# Designing a minibinder for Rrp4

The target is exosome complex component Rrp4 from Methanothermus fervidus.

Target sequence: MLFVKERDIVVPGEKLAGNDYIAGRGTFIEEDKIYSSVVGLVSIKGKRIEVIPLQGKYIPKKNDSVIGKVVDVKFARWIVDIRSPYSAILPVSEVIDKGKKNLEEIFGIGDTLFLKIIEVDEVKKVKLGLHEGGPIKLEGGTLAYITPSKVPRVIGRKGSMIKMLKKLTNCEILLGQNGVIWVKGDKKMEEIVKRALEMIDREAHTSGLTDRVKEFIIRSIE

Starting binder: GEDEEEEAELEESIEEILRQIPGAYRRIRNVRARARAAGRMTPALQDELDQLQFLLGFLYNALAMARRALAQVRRRMQ

Here is the predicted structure of the unmutated complex.
């Protein structure tokens, strides 16, 4: 007997199934019932029920900007990895490119894209689209990764942190709300920015961080 | 197996193509309504219409290809 559906989001202690199911990852059994042990996404495969943990993962929201990587090309959509437990696609109808008949000529596997979430449906499938204006395909540079919840600290109050990063290193920096950050500049400066982002990720909750990051960058340039 | 995975992927592809087709028609109707409101089909509106008609052609061709591929997979599984 099931009390939840495939891809429902559940919380710790929520009842999932009776003893006619097999408890898997993210679940526990109490009094012949199966419960979630974590905040997560229900996965049902035959008689096995699991909960895929969401803690620390990017949870897609409409209108978010994300940086993703094309991992497959289908008949009328690209499959894009946006660093999320949710699956994400870019439909061809969001990309009108008259004269090109091969989707791989537009975006190929391995391409890094700056995209917008236009819809998240009730089965947790993400529809991606293009920003109005600005870059779409990100070429060159490098990618850095931070915990998604810490992206606002990379921006800083009134943009103070991101402005300082750009000014001191002369790098282009684009931030995905999925915690993917694209950095393009001199190779040495790209590495300095990546190390600064690691420091921000570790120390996001501390006071004085902006000054410490500034000092780190100035020392690293020397 | 491998055939069952391919079948499922082709079914998903067909469903996604079918989801995109009505949207393309709605956008075409919107372009034509804007042309009526403007009193003419401006060059910008004509270009948008041309792109949407190309998109429709692409989607119908993709649909035909996906259906043919699905039929072939299902014959292999018999």
């Amino acid at each position: 007997m099931l009390f939840v559906k495939e891809r429902d989001i559940v919380v710790p202690g929520e009842k999932l199934a009776g003893n006619d199911y097999i408890a898997g990852r993210g679940t526990f059994i109490e009094e012949d019932k199966i419960y979630s042990s974590v905040v997560g996404l229900v996965s049902i495969k035959g008689k096995r029920i699991e909960v895929i943990p969401l803690q620390g993962k990017y949870i897609p929201k409409k209108n978010d900007s994300v940086i993703g990587k094309v991992v497959d090309v289908k008949f009328a959509r690209w499959i894009v990895d946006i660093r999320s437990p949710y699956s994400a696609i870019l439909p061809v109808s969001e990309v009108i490119d008259k004269g090109k008949k091969n989707l791989e000529e537009i975006f190929g596997i391995g391409d890094t894209l700056f995209l917008k979430i236009i819809e998240v449906d009730e089965v947790k499938k993400v529809k991606l689209g293009l920003h109005e204006g600005g870059p779409i395909k990100l070429e060159g540079g490098t990618l850095a990764y931070i915990t998604p919840s810490k992206v606002p600290r990379v921006i800083g109050r009134k943009g103070s942190m991101i402005k300082m990063l750009k000014k001191l290193t002369n790098c282009e920096i684009l931030l995905g709300q999925n915690g993917v950050i694209w950095v393009k500049g001199d190779k040495k400066m790209e590495e300095i920015v990546k190390r600064a982002l690691e420091m921000i990720d570790r120390e996001a909750h501390t006071s004085g961080l902006t000054d410490r990051v500034k000092e780190f960058i100035i020392r690293s340039i020397e | 197996g491998e055939d069952e995975e391919e079948e499922a992927e082709l079914e998903e592809s067909i469903e996604e193509i079918l989801r995109q087709i009505p949207g393309a028609y709605r956008r075409i109707r919107n372009v034509r309504a804007r042309a009526r409101a403007a009193g003419r089909m401006t060059p910008a509106l004509q270009d948008e219409l041309d792109q949407l008609q190309f998109l429709l052609g692409f989607l119908y061709n993709a649909l035909a290809m996906a259906r043919r591929a699905l039929a072939q997979v299902r014959r292999r599984m018999q």

Every structure and binding effect here is predicted by computation, not measured in a laboratory.

## The target's R77 strand and K98 loop

Problem: Binder E16 rests against target R77 and I89, and binder F54 against target K98. Relative to the start, is the E16F, F54H variant a tighter or a looser binder?

Solution: Far looser, by prediction. No reliable pose emerges, so contacts cannot explain the loss. The start remains the working design.

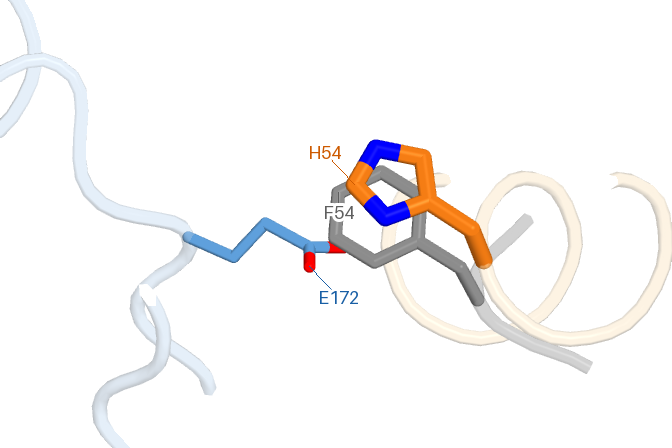
F54H near target E172, with the old binder laid onto the new pose, the old side chain gray, the new orange and the target blue. Dashes in these pictures mark polar contacts in a single prediction; the discussion ignores those that don't recur across predictions.

Problem: Binder Q51 lies against target I96 and K98, and binder F54 also meets that lysine. Does Q51K with F54H give better affinity than the working design has?

Solution: Yes, better predicted affinity, and both substitutions are carried forward. K51 and H54 keep the same partners, leaving the gain unexplained. F54H is evidently tolerable in this pairing.

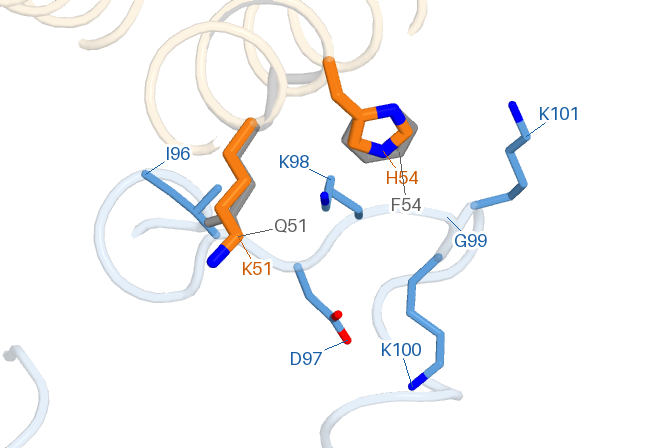
Q51K and F54H beside the target loop from I96 to K101.

## Around target F75, A76 and V92

Problem: Binder F58 touches target A76, V92 and L103, while binder A62 touches target F75. Should F58M with A62E be avoided?

Solution: Here, yes: predicted binding drops steeply, no dependable pose remains, and neither is kept. Losing a ring while adding charge at a nonpolar patch may be more than this working design can absorb.

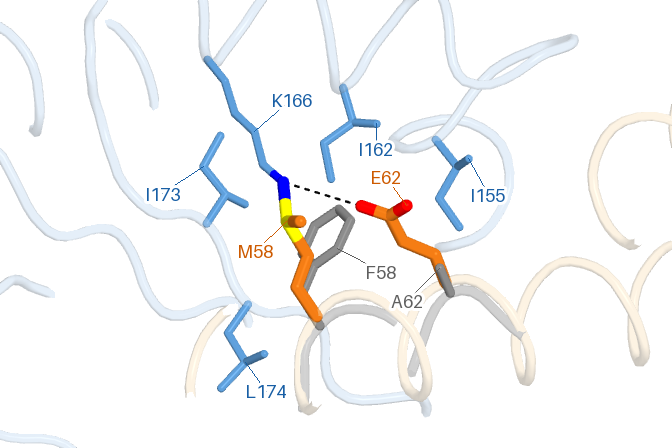
F58M and A62E, the old binder overlaid on the new pose, with target I155, I162, K166, I173 and L174.

Problem: Binder E16 meets target R77 and I89; binder F58 meets target A76, V92 and L103. Does binding get worse or better with E16F and F58M?

Solution: Worse, the prediction says, so the working design stands. F16 adds target A76 and P91 to its partners, but M58 retains only target V92. The binder's E12 salt bridge to target K125 and S13 hydrogen bond to target R77 also disappear. These losses may outweigh the new packing.

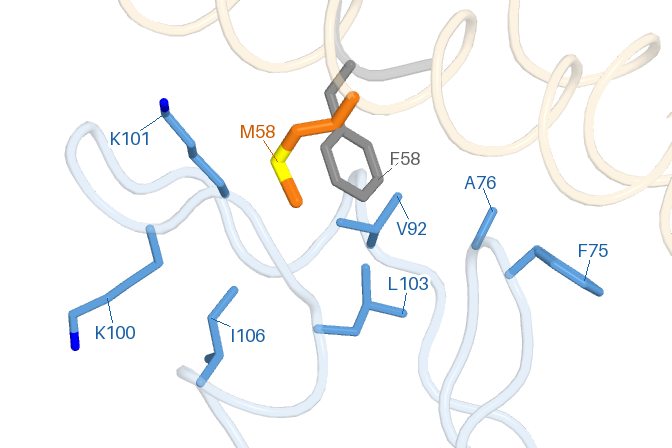
F58M among target F75, A76, V92, L103 and I106.

Problem: Binder E12 forms a salt bridge with target K125, and binder I17 sits against target A76. Is the E12Y, I17W variant tighter or looser than the working design?

Solution: Much looser, as computed, and it is set aside. There is no trustworthy pose to inspect. Tyrosine gives up the charge pair and tryptophan may crowd target A76, but neither can be blamed alone.

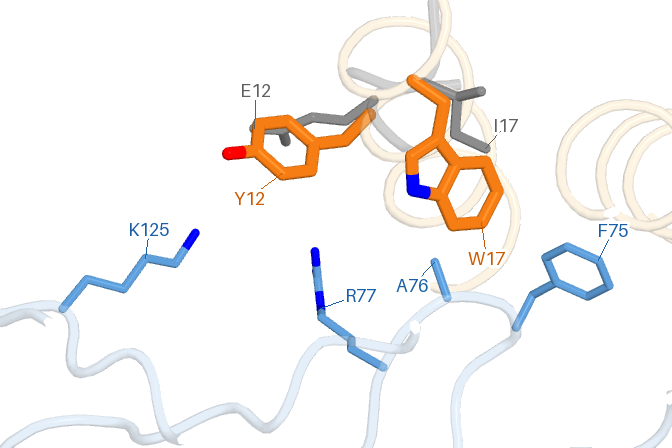
E12Y and I17W, the old binder overlaid on the new pose, with target F75, A76, R77 and K125.

Problem: Binder A62 contacts target F75, whereas binder Q72 has no lasting target partner. Do A62E and Q72R improve affinity?

Solution: No, predicted affinity is far poorer, with no convincing pose, and both are dropped. Both variants containing A62E have fared badly, which suggests that glutamate fits poorly here in the present working design.

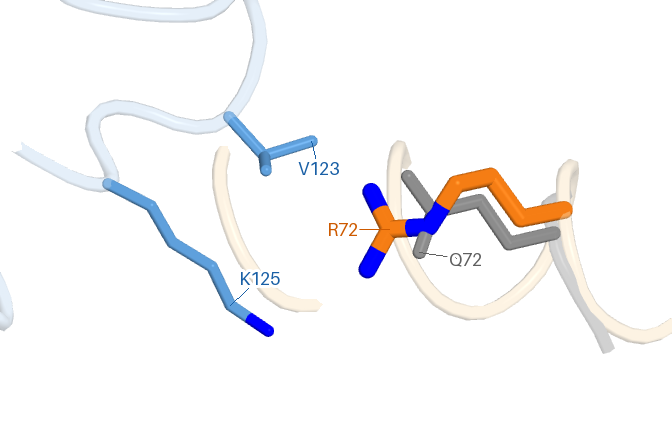
Q72R, the old binder overlaid on the new pose, with target V123 and K125.

Problem: Binder L10 leans on target F75, and binder R19 sits near the similarly charged target K125. Should L10I with R19D be avoided?

Solution: Not necessarily; the pair is predicted to be about neutral, and the working design stays. Neither new residue holds a steady target contact. Binder S13 gains target F75, while binder D47 loses its salt bridge to target K98. Relief of repulsion may roughly offset the lost contacts.

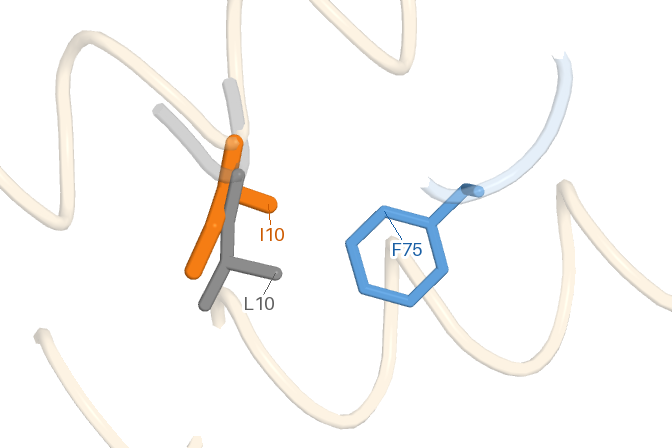
L10I beside target F75.

Problem: Binder Q20 hydrogen-bonds to the backbone of target A76 and S93 and to the S93 side chain, and lies against P91 and S93. Binder F58 covers target A76, V92 and L103. Is binding worse or better with Q20E and F58M?

Solution: Worse, as modelled, so neither is kept. E20 holds only a hydrogen bond to target S93, and M58 touches only target V92. Glutamate lacks glutamine's hydrogen-bond donor and methionine lacks the broad ring, so either could contribute. Binder S13 and E16 also let go of target R77.

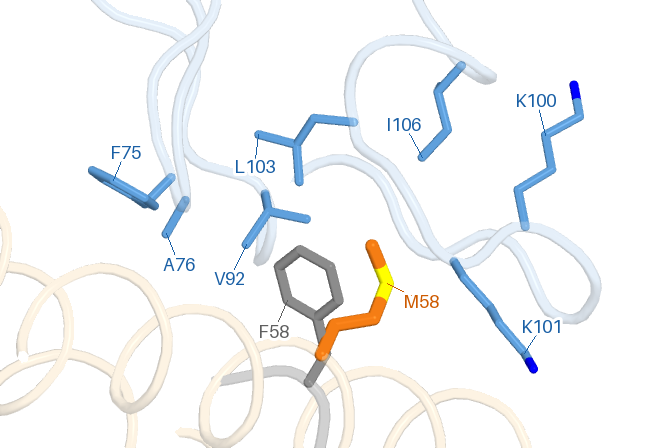
F58M with target F75, A76, V92, K100, K101 and L103.

## The binder's first helix at target R77

Problem: Binder S13 hydrogen-bonds to target R77, and binder E16 lies along target R77 and I89. Do S13A and E16N make a tighter or a looser binder?

Solution: A far looser one is predicted, with no settled pose, and the pair is discarded. Alanine removes the hydroxyl and asparagine is shorter and uncharged, so together they may release target R77.

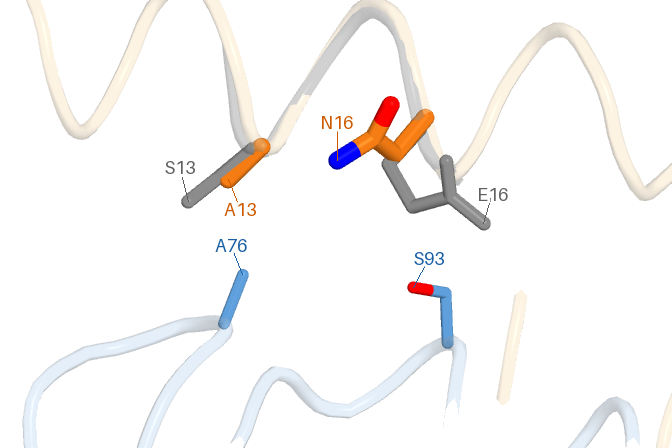
S13A and E16N, the old binder overlaid on the new pose, with target A76 and S93.

Problem: Binder S13 bonds to target R77, while binder K51, on the second helix, rests on target I96 and K98. Does S13Q with K51E give better affinity?

Solution: No, computed affinity is much poorer, and the working design is unchanged. With the pose uncertain, contacts offer no explanation. Glutamine may be too long to reproduce serine's bond, though the charge reversal could also matter.

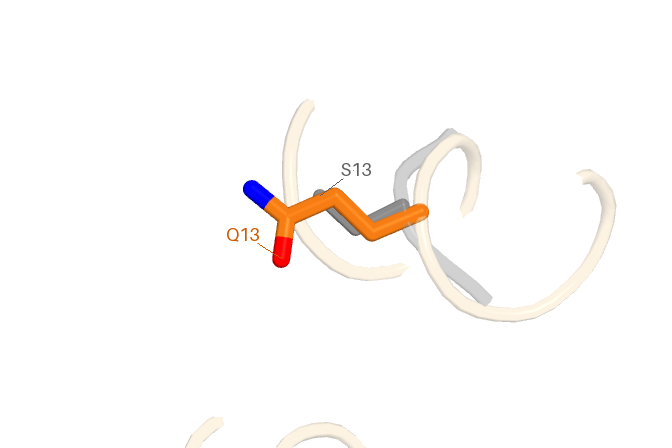
S13Q, the old binder overlaid on the new pose, with no target residue drawn.

Problem: Binder E16 contacts target R77 and I89, and binder Q20 engages target A76, P91 and S93. Should E16F with Q20E be avoided?

Solution: No, it boosts predicted binding, and both join the working design. F16 spreads across target A76, R77, I89 and P91, a largely nonpolar surface that plausibly suits a ring. E20 keeps only a hydrogen bond to target S93. Each substitution fared worse alongside F58M; here binder F58 remains and binder S13 keeps its bond to target R77, which may explain the difference.

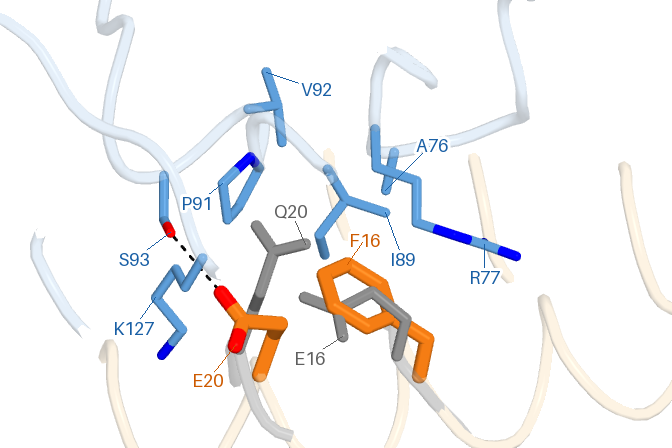
E16F and Q20E with target A76, R77, I89, P91 and S93.

## Along the binder's second helix

Problem: Binder F58 now touches target V92, K101 and L103, and binder A62 still meets target F75. Does binding get worse or better with F58M and A62E on this working design?

Solution: Better, according to the prediction, and both are kept. M58 touches only target V92, while E62 reaches target F75, A76 and L103 and hydrogen-bonds to the A76 backbone. This same pair did far worse before E16F and Q20E, so its effect depends on that background. Perhaps the altered first helix seats the binder where glutamate can find its backbone partner.

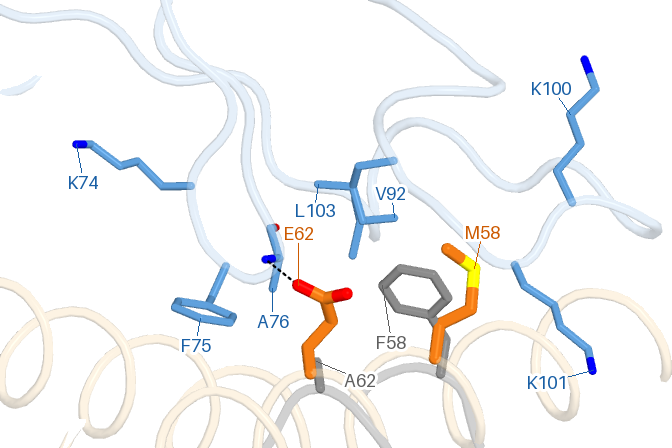
F58M and A62E with target F75, A76, V92 and L103.

Problem: Binder H54 rests on target K98 and hydrogen-bonds to the target K100 backbone; binder A69 only grazes target F75. Is the H54A, A69Y variant tighter or looser?

Solution: Looser, as computed, so it is not adopted. A54 scarcely reaches target K98 and loses the hydrogen bond. Y69 gains target F75, but binder M65 loses it, and binder E62 loses target L103. The new ring probably fails to repay the weakened grip elsewhere.

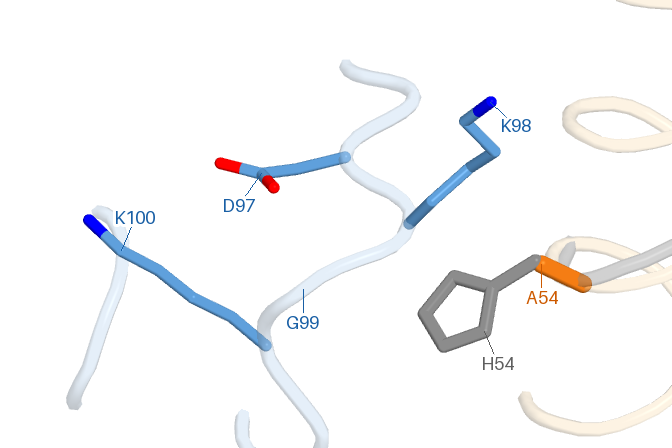
H54A beside target D97, K98, G99 and K100.

Problem: Binder L56 makes no consistent target contact, and binder M65 lies against target F75. Do L56V and M65K give better affinity?

Solution: Yes, predicted affinity improves, and both are kept. V56 still has no steady target partner, and K65 still meets target F75, presumably through its hydrocarbon stem. The contacts do not explain the gain or say which substitution supplies it.

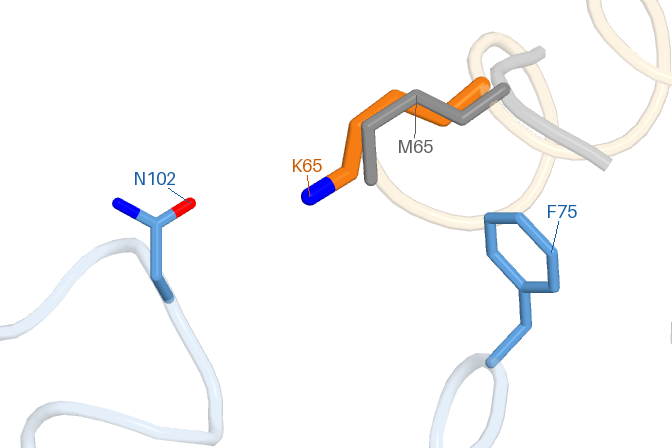
M65K with target F75 and N102.

## The whole interface

This working design is the best overall, predicted to bind far better than the start. It carries E16F, Q20E, Q51K, F54H, L56V, F58M, A62E and M65K.

Final binder: GEDEEEEAELEESIEFILREIPGAYRRIRNVRARARAAGRMTPALQDELDKLQHLVGMLYNELAKARRALAQVRRRMQ

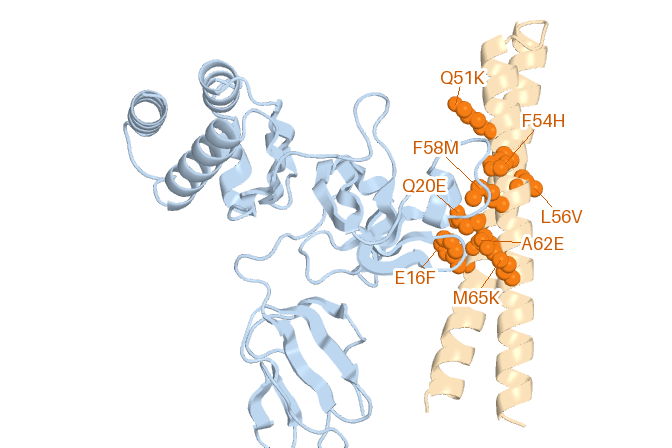
The final complex, with the target pale blue, the binder pale orange and side chains that differ from the start as orange spheres.

On the binder's first helix, the predictions favor an aromatic F16 over target A76, R77, I89 and P91, paired with E20 bonding to target S93. Small, polar S13 holds target R77, while acidic E9 and E12 pair with target K74 and K125.

Around target F75 and A76, they favor hydrocarbon contact from binder L10, I17, K65 and A66, plus a backbone hydrogen-bond acceptor in binder E62. Nonpolar binder L55 and M58 cover target V92. At the target's K98 loop, the binder supplies an acid at D47, a long side chain at K51 and a hydrogen-bonding ring at H54.

The predictions disfavor the pairs that replace binder S13, put bulky rings at 12 and 17, or trade H54 for a ring at 69. They favor M58 with E62 only once F16 and E20 are present. Since every variant changes two positions, these preferences apply to combinations, and a substitution needs judging again whenever its surroundings change.